Engineer: The target is bacterial small ribosomal subunit protein bS16: MAVRIRLTRMGRKKKPFYRIVVADSEAKRDGRFLEVVGTYDPMQNPAAVNIKQDRVADWLAKGAKPTDTVRSLLKGAQAQPAAAAE

The starting antibody Fv, numbered sequentially along each chain, is: VH: QVQLVQSGAEVKKPGASVKVSCKASGYTFNLYFMNWMRQAPGQGLEWMGWILPFPGHTTYADKFQGRVTFTLDTSISTAYMELSRLRSDDTAVYYCARKPIQEDYGEPDKWGQGTLVTVSS VL: DVVMTQSPLSLPVTLGQPASISCRSSQSLLDFDGYTRLHWYLQKPGQSPQLLIYLASNRYWGVPDRFSGSGSGTDFTLKISRVEAEDVGVYYCMQNFQLPYTFGQGTKLEIK

Structure prediction before any mutation:
């Protein structure tokens, strides 16, 4: 079973907001996921990036593969504590 | 209509720096990586890296680490690439190209027109 | 780094005839999601690259159906069923399976 850490779109049409989710790689973007591990709002000022770093680290150790966007966000978010995600 | 418009050609001496701009229009800037590629005369394409516009995280190919800096100004939807300590083998056309943040392993789909940088003594 | 090897590097073709370009990767480009992260670009003379084929076999919007891509794993082919004058340029395969993204050396297609 291949597991990916990726964005799923939330929010309104004019205000996209993203959850960072762990999902089966064959799951469609229709919202089937194993765990929410963070949030990302690319439209907010200042930026809102919240990552449950312990949860992400556990999934990475289990072989989860992040997308390019998630990998980039993890690069910068190591200095910030994780916040609750919906 | 999606457009990426780059700054004009530059002629530089060895040891100088160059900064190329890439102004985006026709799409939501923050929802796409900006990639940078280059192509030496008569040669193939080489990926230099990307910047995620928000919050501005960069990834550089190892070959350019330490000499290249990607920056951006989201208020005017513009990305910048600065290459320092120029050498004659940095003579190339430099391209910006966008890539979606939402897609698993998306591909660059829209490219700027290219900026020729010539480095000669 | 994933090495992308194209052949031939030069491809003279008679108008109206088929053309075939090969690309080989040094490792599999098949991703966890079942997609093959291999793409084809055309750079016409004096222009920037334009996307032709994405994910090995899908034509990008506006690309004529005489272009087709095939292959899996490490071996890929771009075919043009009937070459037209506007197809002149350099064709590149590119992988975005892993960083750094890498391109093949290019195949220059010319009308002879």
């Amino acid at each position: 079973m291949a597991v990916r850490i990726r964005l799923t779109r939330m929010g309104r049409k004019k205000k996209p907001f993203y959850r960072i989710v762990v999902a089966d790689s064959e799951a469609k973007r229709d919202g089937r996921f194993l765990e929410v591990v963070g949030t990302y709002d690319p439209m907010q000022n200042p930026a809102a990036v919240n990552i449950k770093q312990d949860r992400v680290a556990d999934w990475l150790a289990k072989g989860a593969k992040p997308t390019d966007t998630v990998r980039s966000l993890l690069k910068g978010a190591q200095a910030q504590p994780a916040a609750a995600a919906e | 209509q999606v457009q990426l418009v780059q700054s004009g050609a530059e002629v530089k001496k060895p040891g100088a720096s160059v900064k190329v701009s890439c102004k985006a229009s026709g799409y939501t800037f923050n929802l796409y990586f900006m990639n940078w590629m280059r192509q030496a005369p008569g040669q193939g394409l080489e990926w230099m890296g990307w910047i995620l516009p928000f919050p501005g995280h960069t990834t550089y190919a190892d070959k350019f680490q330490g000499r290249v800096t990607f920056t951006l100004d989201t208020s005017i939807s513009t990305a910048y690439m600065e290459l320092s300590r120029l050498r004659s083998d940095d003579t190339a056309v430099y391209y910006c190209a966008r890539k979606p943040i939402q897609e698993d392993y998306g591909e660059p789909d829209k490219w700027g027109q290219g900026t020729l940088v010539t480095v000669s003594s | 780094d994933v090495v992308m090897t194209q052949s031939p590097l030069s491809l003279p073709v008679t108008l109206g005839q088929p053309a075939s370009i090969s690309c080989r990767s040094s490792q599999s480009l098949l991703d966890f999601d079942g997609y093959t992260r291999l793409h084809w670009y055309l750079q016409k003379p004096g222009q920037s690259p334009q996307l032709l084929i994405y994910l090995a076999s899908n034509r990008y919007w506006g690309v004529p159906d005489r272009f087709s891509g095939s292959g899996s794993g490490t071996d890929f082919t771009l075919k043009i069923s009937r070459v037209e004058a506007e197809d002149v340029g350099v064709y590149y395969c590119m992988q975005n399976f892993q960083l750094p993204y890498t391109f093949g050396q290019g195949t220059k297609l010319e009308i002879k």

Analyst: All structures and binding outcomes here are computed predictions, not measurements.

Engineer: The first step is heavy F33I. What happens?

Analyst: Heavy F33, in CDR-H1, rests against target D68, T69 and S72. The variant ranks lower, and has no reliable predicted pose. Isoleucine probably cannot cover this helical patch as the flat ring does.

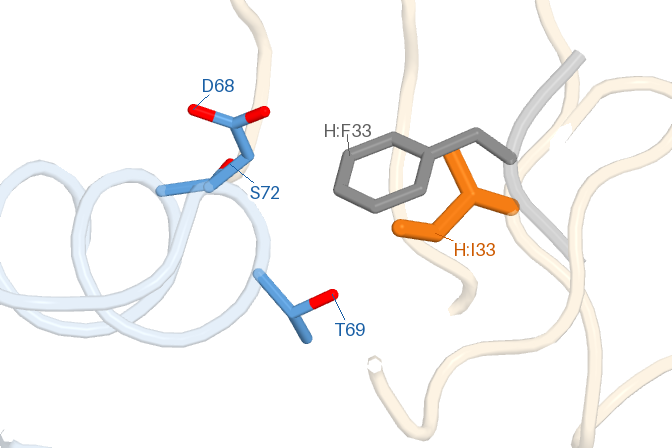
Heavy F33I beside target D68, T69 and S72, with the old side chain gray, the new one orange and target residues blue. Only one of the repeated predictions is pictured each time, with dashes for its possible hydrogen bonds; some don't hold up in repeat predictions, and the text doesn't count them.

Engineer: What about heavy L31E, F33P and E103I with light F32V?

Analyst: Heavy L31 touches target Y18, heavy F33 covers the helix, and heavy E103 has no stable partner. Light F32 meets target A2, S25 and K65. Predicted affinity is far lower, with no dependable placement. Losing two aromatic rings may contribute, but no mutation is isolated.

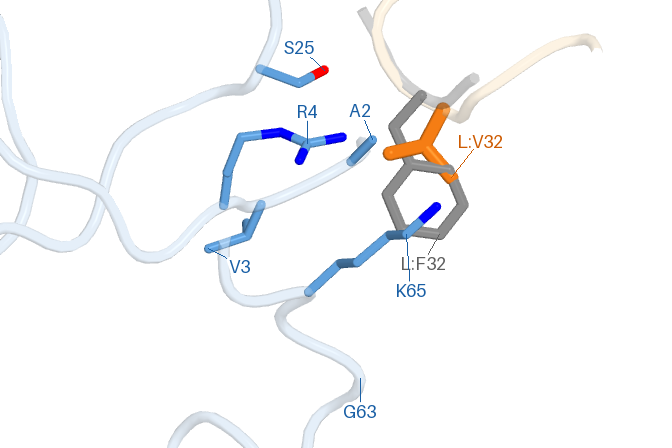
Light F32V overlaid on the earlier pose, near target A2, S25 and K65.

Engineer: And heavy F33S alone?

Analyst: This replaces the ring lying on target D68, T69 and S72. It ranks far lower, and its binding geometry is uncertain. Small, polar serine retains even less nonpolar surface than isoleucine, which may explain the larger drop.

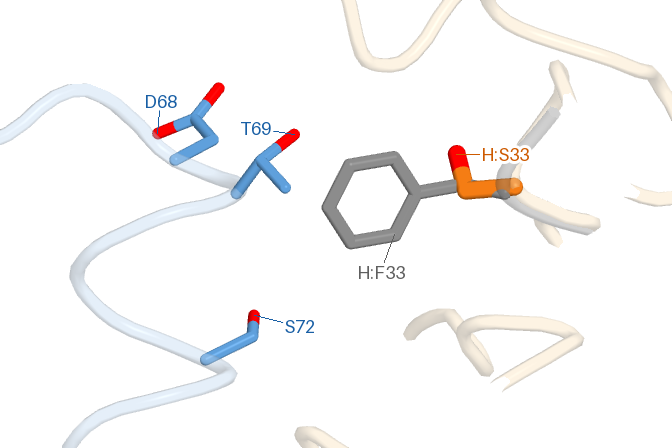
Heavy F33S overlaid on the earlier pose, with target D68, T69 and S72.

Engineer: How does heavy K99Y fare?

Analyst: Heavy K99, in CDR-H3, forms a salt bridge with target D68. The variant is inferior by the score. Its contacts cannot be assigned, but neutral tyrosine presumably leaves that acidic group without its countercharge.

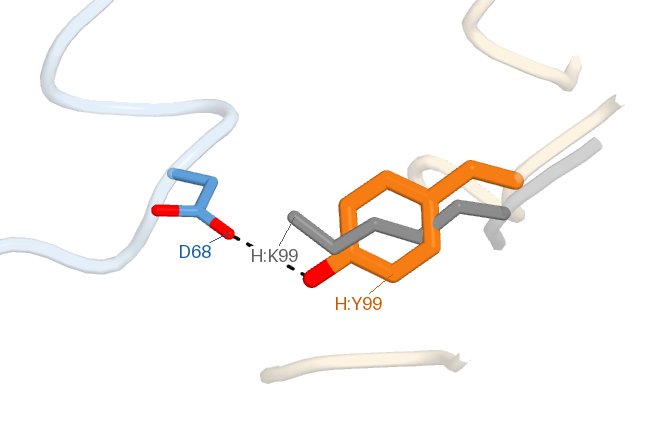
Heavy K99Y next to target D68.

Engineer: What does heavy W50N do?

Analyst: Heavy W50, in CDR-H2, leans on target D68. The ranking is about level, so the start remains the running best. Asparagine makes no lasting contact, and its neighbors shift: heavy P55 gains target L73, for example, while heavy T58 loses its hydrogen bond to target K75. Such changes may offset one another.

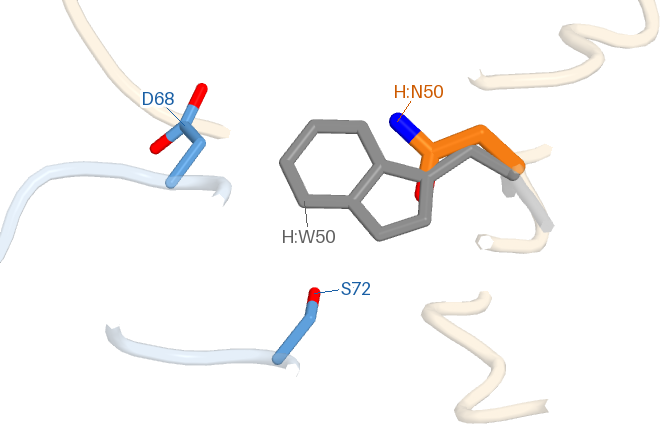
Heavy W50N with target D68 and S72.

Engineer: And heavy H57T, in the same loop?

Analyst: Heavy H57 hydrogen-bonds to the backbone of target S72 and touches target G76. Predicted affinity is far higher, making this the running best. Threonine nestles against target S72 and K75, while heavy F54 loses target P46. A compact side chain seems to fit this helix better than the imidazole ring.

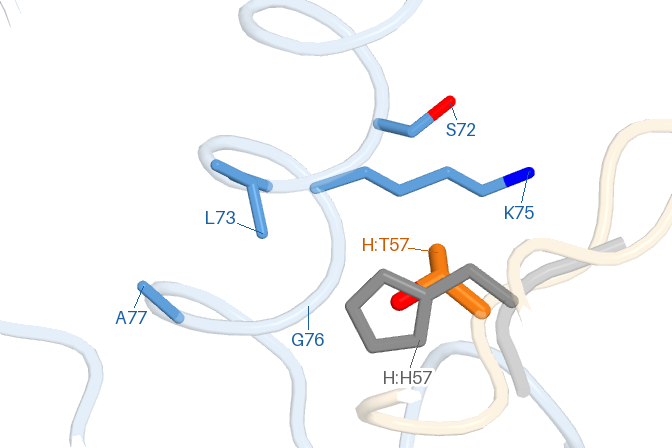
Heavy H57T near target S72, K75 and G76.

Engineer: Building on that, what about heavy L52R, P55L and Q102Y?

Analyst: Heavy L52 sits against target S72 and L73, heavy P55 grazes target L73, and heavy Q102 contacts target Y18. The combination is far inferior by the score and yields no trustworthy pose. Putting charged arginine against a leucine could be costly, though the other mutations may matter too.

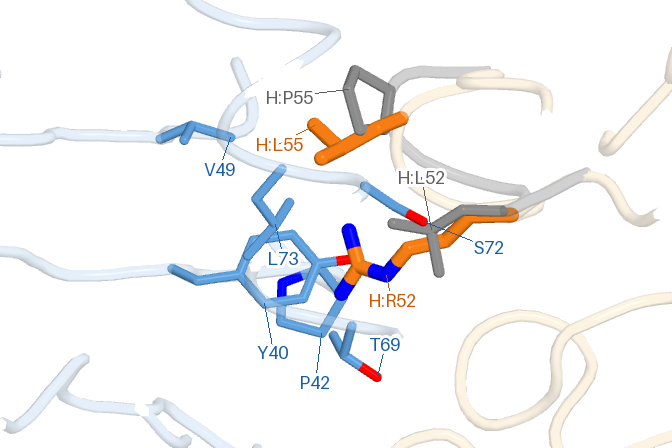
Heavy L52R and P55L overlaid on the earlier pose, near target Y40, S72 and L73.

Engineer: Next come heavy N30V and F54M with light F32L.

Analyst: Heavy N30 hydrogen-bonds to the backbone of target P42. Heavy F54 touches target Y40 and A47, with a backbone hydrogen bond to the former. Light F32 spans target A2, V3, R4, S25 and K65. This step ranks higher and becomes the running best.

Heavy V30 now lies against target P42. Heavy M54 keeps the backbone bond and meets target P42, N45 and A47, while light L32 retains only target A2 and K65. Nonpolar contact around the proline may outweigh that smaller footprint, but the contributions cannot be separated.

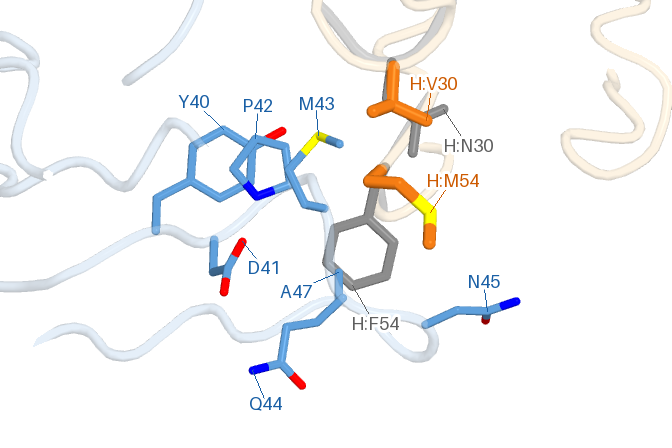
Heavy F54M and N30V near target Y40, P42, N45 and A47.

Engineer: What follows from heavy L31P, F33R and T58G?

Analyst: Heavy L31 now touches target P16, heavy F33 still covers target D68, T69 and S72, and heavy T58 has a backbone hydrogen bond to target K75. Predicted affinity is far lower, with the pose unresolved. That fits the earlier losses of the ring, and proline and glycine might also disturb the loops.

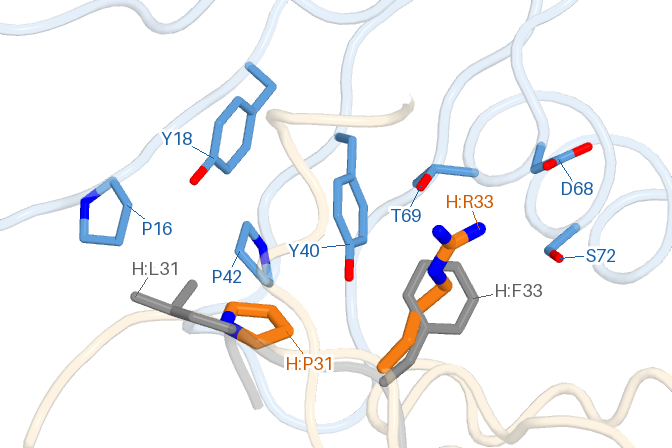
Heavy F33R and L31P with target P16, Y18, D68, T69 and S72.

Engineer: How about heavy M54G, Q102D and Y105D with light L32F?

Analyst: Heavy M54 lies along the target loop around P42, heavy Q102 skims target L7 and Y18, and heavy Y105 has no regular partner. Light L32 touches target A2 and K65. The variant is superior by the score, so all four mutations enter the running best.

Heavy D102 hydrogen-bonds to target Y18. Heavy D105 forms a salt bridge with target R4, touches target T67 and bonds to the backbone of target D68, despite their like charges. Heavy D104 gains a salt bridge to target R6, and the restored light F32 reaches target R4. Heavy G54 makes little contact, but heavy P55 settles onto target Y40 and L73. A more acidic CDR-H3 plausibly suits the arginines, although no single mutation can take the credit.

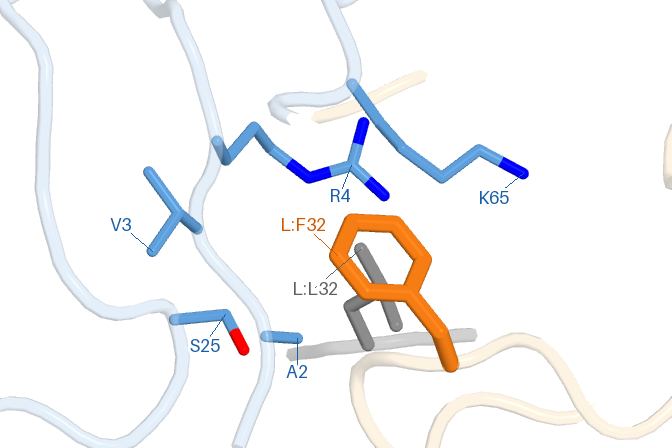
Light L32F beside target A2, R4 and K65.

Engineer: What of heavy L52I and T57L with light F32P?

Analyst: Heavy L52 contacts target S72 and L73. Heavy T57 touches target S72 and K75, here also bonding to the serine's backbone. Light F32 covers target A2, R4 and K65. This ranks lower. Heavy I52 makes only glancing contacts, heavy L57 shifts to target L73 and G76 without the bond, and light P32 keeps just target A2. New hydrogen bonds elsewhere apparently fail to compensate.

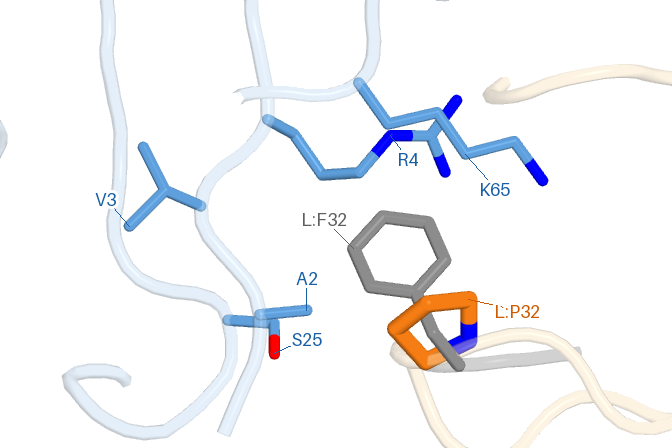
Light F32P near target A2, R4 and K65.

Engineer: And heavy W50N, G54Y and I101N together?

Analyst: Heavy W50 rests on target D68, heavy G54 brushes target Y40 and A47, and heavy I101 makes a backbone hydrogen bond to target T69. Predicted affinity is far lower, and no convincing pose emerges. The contacts don't reveal the cause, particularly as heavy W50N alone is about neutral in the starting design.

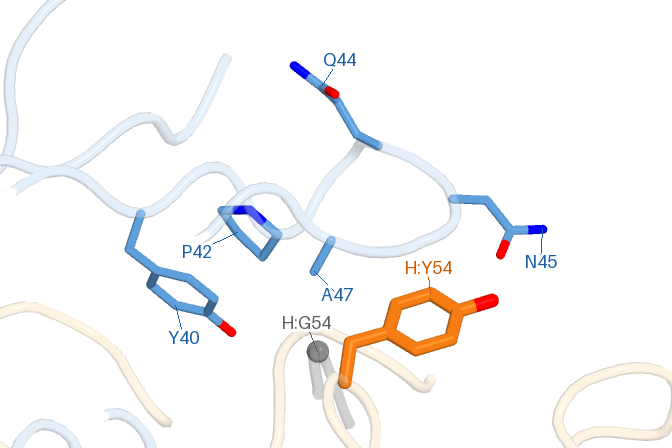
Heavy G54Y with target Y40, P42 and A47.

Engineer: What does heavy W50H do by itself?

Analyst: It shrinks the ring lying against target D68, and is inferior by the score. Histidine only grazes target D68 and S72. Light Y101 gains a hydrogen bond to target D68, but light D33 loses its salt bridge to target R4. Since asparagine is tolerated in the start, the cost may depend on the surrounding interface more than on size.

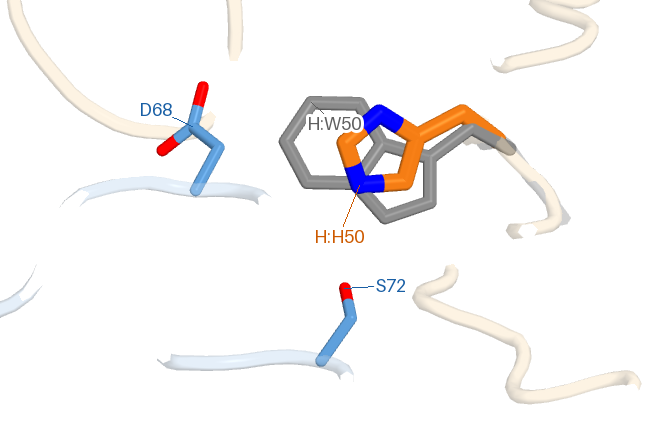
Heavy W50H beside target D68 and S72.

Engineer: And light Y101M, in CDR-L3?

Analyst: In the running best, light Y101 scarcely reaches target D68. Predicted affinity is essentially unchanged, and the mutation is not kept. Methionine finds no consistent partner, suggesting that this position adds little here.

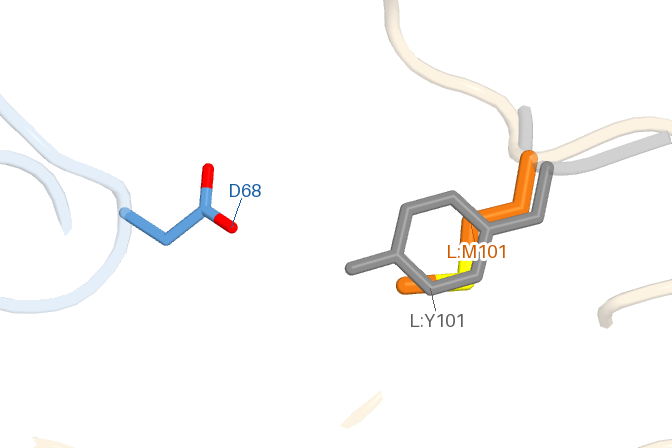
Light Y101M near target D68.

Engineer: What about heavy W50L and D102A with light F32L and D33T?

Analyst: Heavy W50 touches target D68, and heavy D102 bonds to target Y18. Light F32 covers target A2, R4 and K65, while light D33 pairs with target R4. The variant ranks far lower.

Light L32 remains well seated, but heavy L50 and light T33 make only faint contact, and heavy A102 has no stable partner. The salt bridges from heavy D104 to target R6 and from light D31 to target R4 also vanish. Erosion of this polar network is a likely cause.

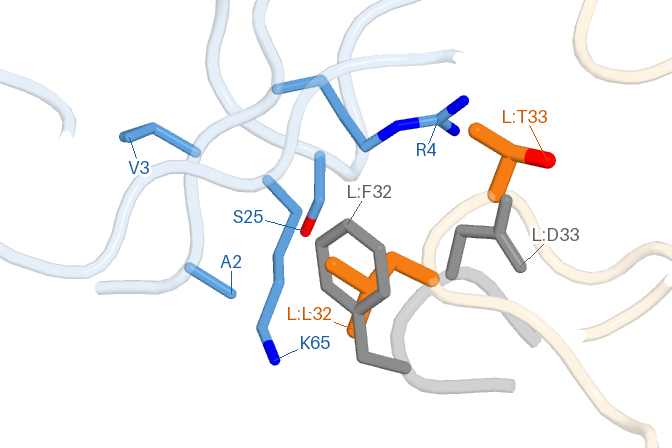
Light F32L and D33T with target A2, R4, S25 and K65.

Engineer: Which design is best overall?

Analyst: The one carrying heavy N30V, F54G, H57T, Q102D and Y105D, with the starting light chain. Its predicted affinity is far higher than the start's, and its interface is modelled with confidence.

Its sequence is: VH: QVQLVQSGAEVKKPGASVKVSCKASGYTFVLYFMNWMRQAPGQGLEWMGWILPGPGTTTYADKFQGRVTFTLDTSISTAYMELSRLRSDDTAVYYCARKPIDEDDGEPDKWGQGTLVTVSS VL: DVVMTQSPLSLPVTLGQPASISCRSSQSLLDFDGYTRLHWYLQKPGQSPQLLIYLASNRYWGVPDRFSGSGSGTDFTLKISRVEAEDVGVYYCMQNFQLPYTFGQGTKLEIK

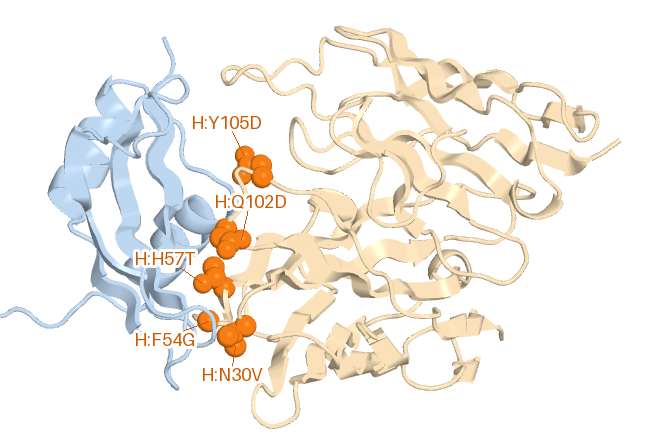
The final complex, with the target pale blue, the binder pale orange and side chains that differ from the start as orange spheres.

Engineer: So what does this target want from a binder?

Analyst: Along the target helix from D68 to K75, the predictions favor an aromatic ring at heavy 33, a positive charge at heavy 99 and compact threonine at heavy 57. Single mutations support each, as they do tryptophan over histidine at heavy 50 in the best design.

With less certainty, combined mutations favor acidic residues facing target R4 and R6, at heavy 104 and 105 and light 31 and 33. They also point to a hydrogen-bond acceptor at heavy 102 for target Y18, and nonpolar side chains at heavy 30, heavy 52 and light 32. Heavy 54 and light 101 appear more forgiving.

The predictions argue against removing the heavy F33 ring or the heavy K99 charge and, more tentatively, against placing a charge beside target L73 or thinning the acidic groups around the target's arginines.